Mutating a minibinder against a Streptosporangiales methyltransferase

The target is methylated-DNA--[protein]-cysteine S-methyltransferase from Streptosporangiales.

Target sequence: MIEAQVLDTPAGPLAMLAREGVLLAAGFTTTGPEEMFARLSPELRAEGLTLTGDLGGPARAVRDYLDGDLTALDAVPVEQPGTPTRQRLLTALRQVPAGVTISYAELAERAGLPRTAARAAGSACARNLIAPFVPCHRVLPSTGGFGGYYYGTPVKQWLLTHEGAPAAERLRGREEAGRPVSP

Starting minibinder sequence: MTLKEREITINATEEDIEALREAKTELLIAQIALDDDGDDKNAEIAKKAREAVRYIIWHIFEQR

In silico complex, binder last:
Amino acid sequence: MIEAQVLDTPAGPLAMLAREGVLLAAGFTTTGPEEMFARLSPELRAEGLTLTGDLGGPARAVRDYLDGDLTALDAVPVEQPGTPTRQRLLTALRQVPAGVTISYAELAERAGLPRTAARAAGSACARNLIAPFVPCHRVLPSTGGFGGYYYGTPVKQWLLTHEGAPAAERLRGREEAGRPVSP
Amino acid sequence: MTLKEREITINATEEDIEALREAKTELLIAQIALDDDGDDKNAEIAKKAREAVRYIIWHIFEQR
Repeated sequence: MIEAQVLDTPAGPLAMLAREGVLLAAGFTTTGPEEMFARLSPELRAEGLTLTGDLGGPARAVRDYLDGDLTALDAVPVEQPGTPTRQRLLTALRQVPAGVTISYAELAERAGLPRTAARAAGSACARNLIAPFVPCHRVLPSTGGFGGYYYGTPVKQWLLTHEGAPAAERLRGREEAGRPVSP
Repeated sequence: MTLKEREITINATEEDIEALREAKTELLIAQIALDDDGDDKNAEIAKKAREAVRYIIWHIFEQR
């Protein structure tokens, strides 16, 4: 049985789906945990979904993170599918600390891949099932801007600002002003 | 349906929703690659297309 809890956060409702204390999916949704449940494998979906008012460790970690313990998410057990290469990328991603941002090429390098594998790093971020515990919001394009985020730029901006990332204020100003075209 | 305001209902199967979700993911992957290549104009196009897909998915769930 897959258990789900939705917590309200300043960035929006956060759905968390766990099995026996291990997070299988997490993400920001306004439609409910069913959207995240649909992203699980057929085998996991066959176990069914139930709502709980207390998911335990993951819920406590989120509350601590929101209260300023920026490392609180780091130890929550997570599991998601992937090739050995994707697993290396997701493991490296999880080691990027709050307050730091890196490029997609740097993520590839930290995973033991050539920097030319930046596209594989981008794909791993886009398909990440467990945000923000696996912190794909901490990866930015090398050329500037926020880049994309599965749950939208406002959520990415909020997370980076909460974490004290210096790039968050520069990127907010750039996004709000639009992208000026040099004469 | 009233003449006061025309409402549009989206009738989507589970297969339609899955296809839209995959399109949303593929557009994000494209946006990331275009941003990283410095192709800001096309990255913005991919972002706007993704936002439109996200809105349609949200609307389908709001009608349920």

All structures here are computed, and every binding outcome is inferred from them rather than measured.

How does p.Ile29Thr affect the binding strength of the starting design, the current lead? Predicted binding is essentially unaffected, so the lead stays. Ile29, in the binder's first helix, rests against the target's Ser123 and Ala126, while the smaller, more polar threonine reaches only Ser123. Contacts shift elsewhere too, and gains such as binder Trp58 meeting target Thr31 may offset the loss.

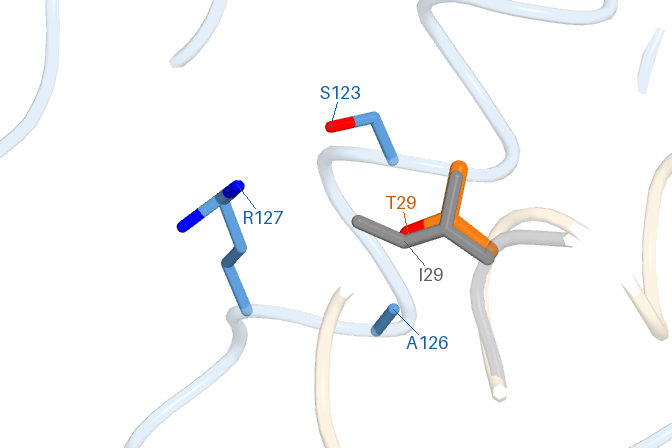
The p.Ile29Thr site, with the old side chain in gray, the new one in orange and target residues Ser123, Ala126 and Arg127 in blue. Each close-up shows one of several predicted models, with close polar atoms joined by dashes; the discussion ignores those that don't recur across predictions.

Does the p.Asp37Pro design bind more tightly than the current lead? No, it is predicted to bind far less tightly. Asp37, at the end of the binder's first helix, forms a salt bridge with target Arg119, whereas the proline design has no reliable placement on the target. Proline removes the charge and restricts the backbone, and either could be responsible.

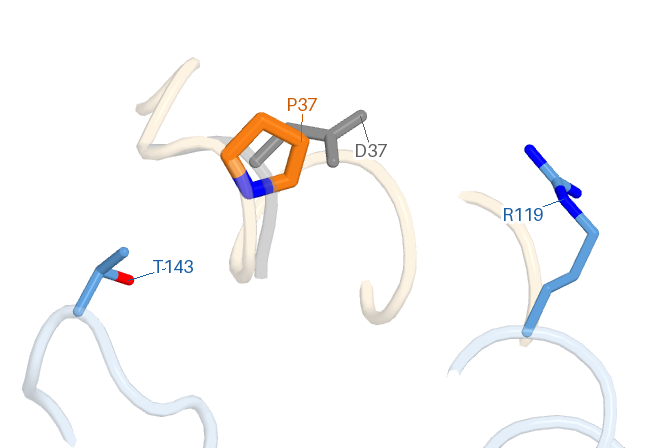
The p.Asp37Pro mutation beside target Arg119 and Thr143.

Is the p.Gln31Ile design a stronger binder? No, it is expected to bind about as well, and is not kept. Gln31 in the binder's first helix only grazes target Gly147 and Gly148, and isoleucine just brushes Gly148. A hydrophobic side chain seems to find little to bury itself against here.

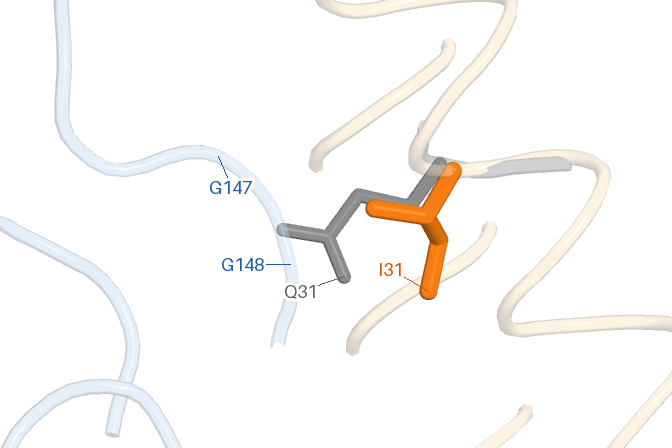
The p.Gln31Ile mutation with target Gly147 and Gly148.

Is p.Leu28Val favourable or unfavourable for binding? Neither; it looks neutral in the prediction, and leucine stays. From the binder's first helix, Leu28 nestles among target Ala126, Gly148, Tyr149 and Tyr150. Valine loses Gly148 but keeps the others, which suggests that a somewhat shorter aliphatic side chain can still cover this patch.

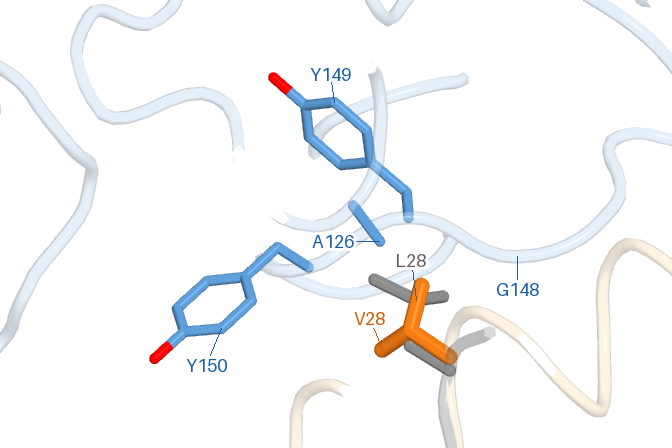
The p.Leu28Val mutation among target Ala126, Gly148, Tyr149 and Tyr150.

Should p.Gly38Tyr be avoided? Yes, predicted binding drops sharply. Gly38 lies in the loop after the binder's first helix, in faint contact with target Thr143. With tyrosine there, no convincing complex emerges. The loop may need glycine's small size or its backbone freedom.

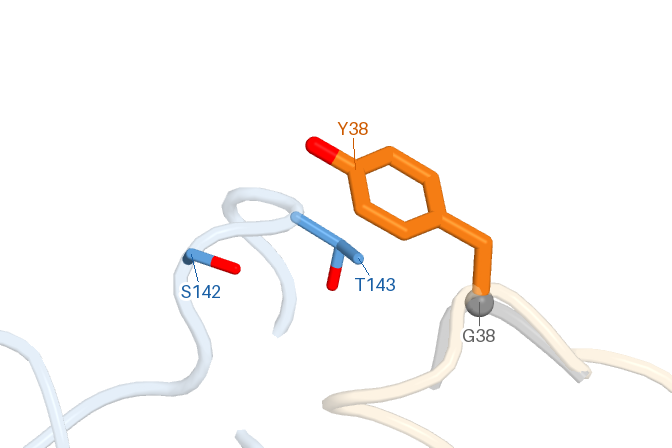
The p.Gly38Tyr mutation near target Ser142 and Thr143.

What is the impact of p.Leu28Phe on binding strength? Computed binding strength decreases greatly. The binder's leucine fits against target Ala126 and the Gly148 to Tyr150 loop, but the phenylalanine design cannot be placed with confidence. Since the smaller valine is tolerated, the aromatic ring is probably too bulky for the space.

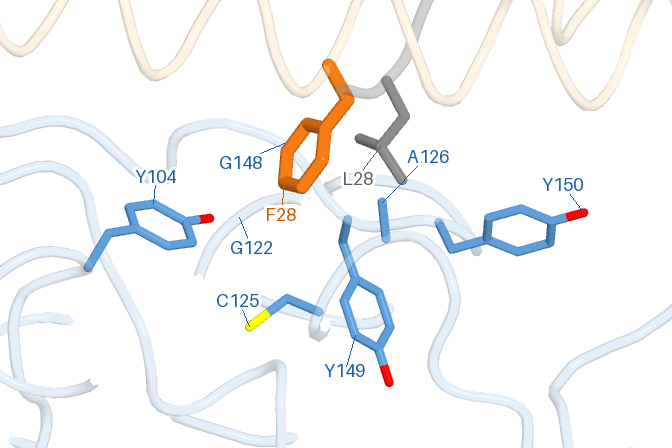
The p.Leu28Phe mutation with target Tyr104, Gly122, Cys125, Ala126, Gly148, Tyr149 and Tyr150.

Does the p.Leu28Asn design hold the target more tightly than the current lead does? No, far less tightly, according to the prediction. Leucine's packing against target Ala126 and the nearby tyrosines gives way to an uncertain binding arrangement. Asparagine is close to leucine in size, so the likely problem is burying a polar amide without suitable hydrogen-bond partners. Taken together, the substitutions at binder position 28 point to a compact, nonpolar side chain.

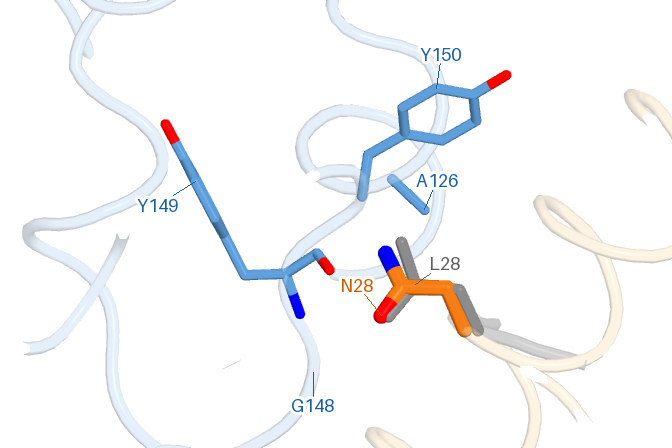
The p.Leu28Asn mutation facing target Ala126, Gly148, Tyr149 and Tyr150.

Does p.Ile32Gln make a stronger binder? No, it is modelled as a much weaker one. Ile32, a helical turn beyond Leu28 on the binder, presses against target Tyr104 and Gly122. The glutamine design finds no dependable position on the target, plausibly because it puts a polar group into the same hydrophobic stripe of the helix.

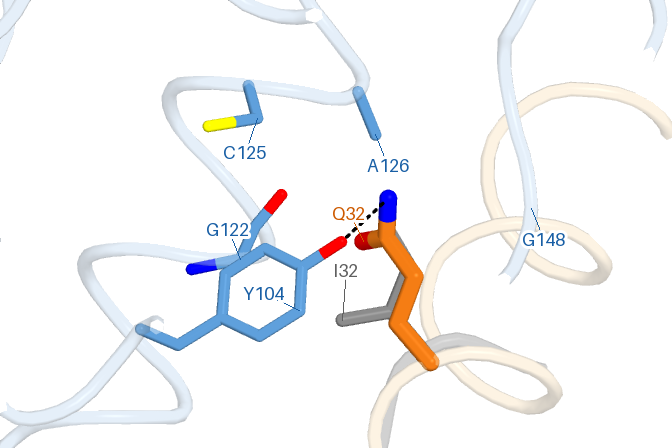
The p.Ile32Gln mutation with target Tyr104, Gly122, Cys125, Ala126 and Gly148.

Is p.Lys24Tyr favourable or unfavourable for binding? Strongly favourable in the prediction, and this design becomes the current lead. Lys24, in the binder's first helix, makes a salt bridge with target Glu35 and leans on target Tyr150. Tyrosine gives up the salt bridge, still packs against Tyr150 and adds a hydrogen bond to its backbone. A ring that can both pack and donate a hydrogen bond appears to suit this loop better than a flexible lysine. Elsewhere, binder Arg50 loses its hold on target Tyr150, binder Thr25 reaches target Ala126, and binder Arg21 comes up against the similarly charged target Arg39.

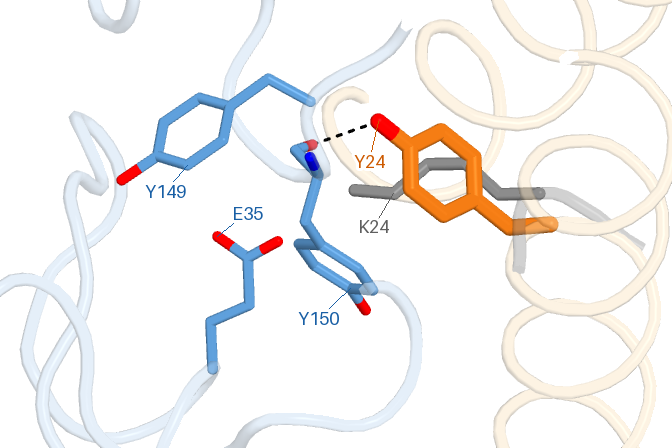
The p.Lys24Tyr mutation beside target Glu35, Tyr149 and Tyr150.

Should p.Asp35Tyr be avoided? Not necessarily; it is predicted to be neutral, and the lead is unchanged. Late in the binder's first helix, either residue hydrogen-bonds through its backbone to target Thr143. Tyrosine trades packing against target Pro141 for Gly147. Binder Gln31 also gains a hydrogen bond to that glycine's backbone, while binder Ile32 loses target Gly122, so the changes may cancel.

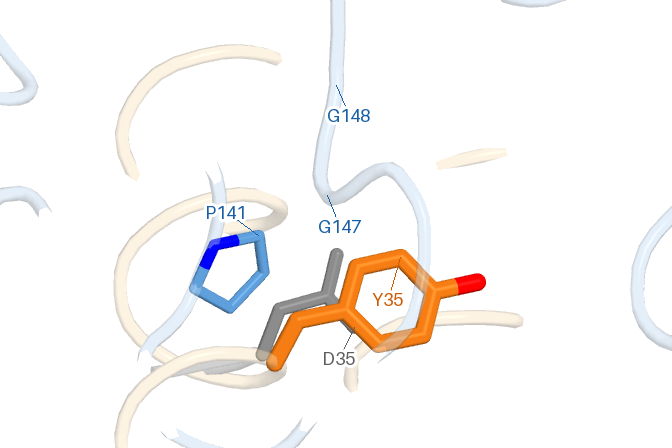
The p.Asp35Tyr mutation with target Pro141, Gly147 and Gly148.

What does p.Glu22Met do to binding strength? Predicted binding strength decreases, so glutamate stays. Glu22 in the binder's first helix forms a salt bridge with target Arg127, whereas the uncharged methionine makes no lasting contact with the target. Binder Thr25 also slips off target Ala126. A new salt bridge from binder Arg54 to target Glu35 apparently does not make up for these losses.

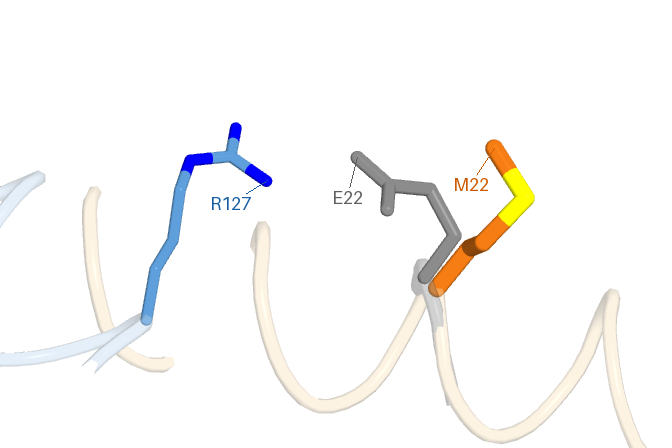
The p.Glu22Met mutation opposite target Arg127.

Does the p.Arg21His design bind more tightly than the current lead? Yes, it is predicted to bind more tightly, and it takes over as the lead, carrying Tyr24 with it. Arg21, in the binder's first helix, hydrogen-bonds to the backbone of target Ala38 but holds a positive charge against target Arg39. Histidine loses the hydrogen bond and keeps the packing against Arg39, and being mostly uncharged, it probably eases the repulsion. New salt bridges may help too: binder Glu14 and Glu18 pair with target Arg45, and binder Arg54 with target Glu35.

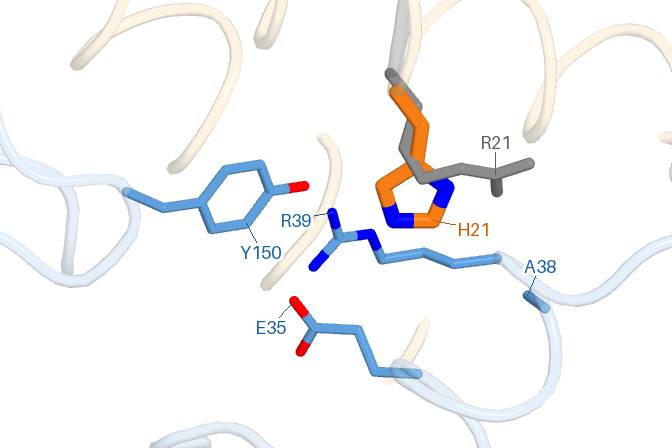
The p.Arg21His mutation with target Glu35, Ala38, Arg39 and Tyr150.

Is this lead a stronger binder with p.Gly38Tyr added? No, it is expected to be weaker, and glycine is retained. This time the complex can be modelled: tyrosine in the binder's loop lies against target Thr143, which glycine hardly reaches, but neighbouring binder Asp37 loses its salt bridge to target Arg119. Disturbing that pairing could also explain the larger drop this mutation causes in the starting design.

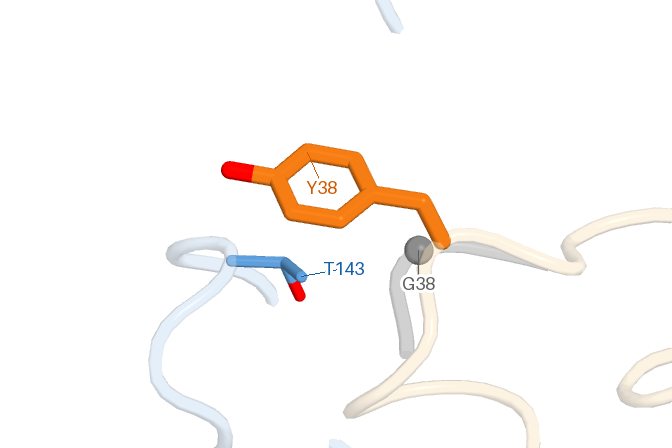
The p.Gly38Tyr mutation next to target Thr143.

Is p.Asp35Glu favourable or unfavourable? Neither; computed binding is about the same, and aspartate stays. At binder position 35, the longer glutamate preserves the contacts with target Pro141 and Thr143, adding packing against target Gly147 and a hydrogen bond to the backbone of target Gly148. The contacts do not explain why these additions bring no gain.

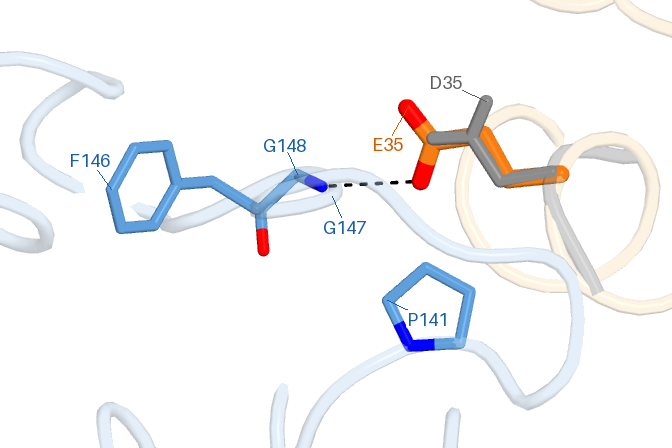
The binder's p.Asp35Glu mutation with target Pro141, Phe146, Gly147 and Gly148.

Should p.Glu18Asp be avoided? Not necessarily; its predicted effect is neutral, though it is not carried forward. Either acid at this position in the binder's first helix forms a salt bridge with target Arg45, and with aspartate, binder His21 also touches target Ala38. The long, flexible arginine can presumably accommodate a shorter partner.

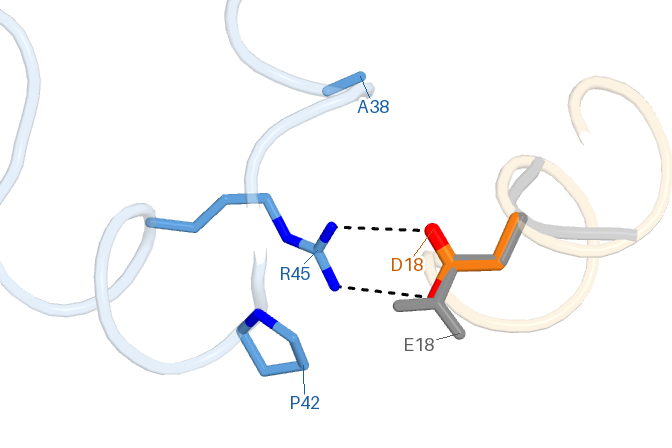
The p.Glu18Asp mutation near target Ala38, Pro42 and Arg45.

Which design is best overall? The one combining p.Lys24Tyr and p.Arg21His, which is predicted to bind far better than the starting design and has a confidently modelled interface.

Final sequence: MTLKEREITINATEEDIEALHEAYTELLIAQIALDDDGDDKNAEIAKKAREAVRYIIWHIFEQR

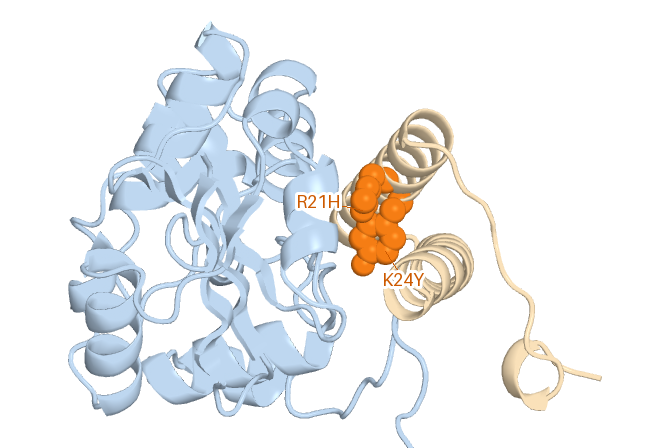
The whole final complex, with the target in pale blue, the binder in pale orange and the side chains that differ from the start, His21 and Tyr24, as orange spheres.

So what does this target want from a binder? The predictions favour a first helix with a nonpolar centre: leucine or valine at binder position 28 against target Ala126, Tyr149 and Tyr150, and isoleucine at 32 against target Tyr104 and Gly122. They prefer tyrosine to lysine at binder position 24, beside target Tyr150, and histidine to arginine at 21, beside target Arg39. Around this centre they favour acids facing the target's arginines, with binder Glu22 at Arg127, binder Asp37 at Arg119, and either acid at binder position 18 near Arg45. The binder's second helix adds contacts, including Arg54 with target Glu35 and Trp58 and Phe61 with target Thr31, though no mutation tests them.

Binder positions 29, 31 and 35 tolerate the substitutions tried. The predictions argue against a bulky ring at 28, a polar amide at 28 or 32, replacing the acid at 22 with methionine, proline at 37, and tyrosine in place of the loop glycine at 38.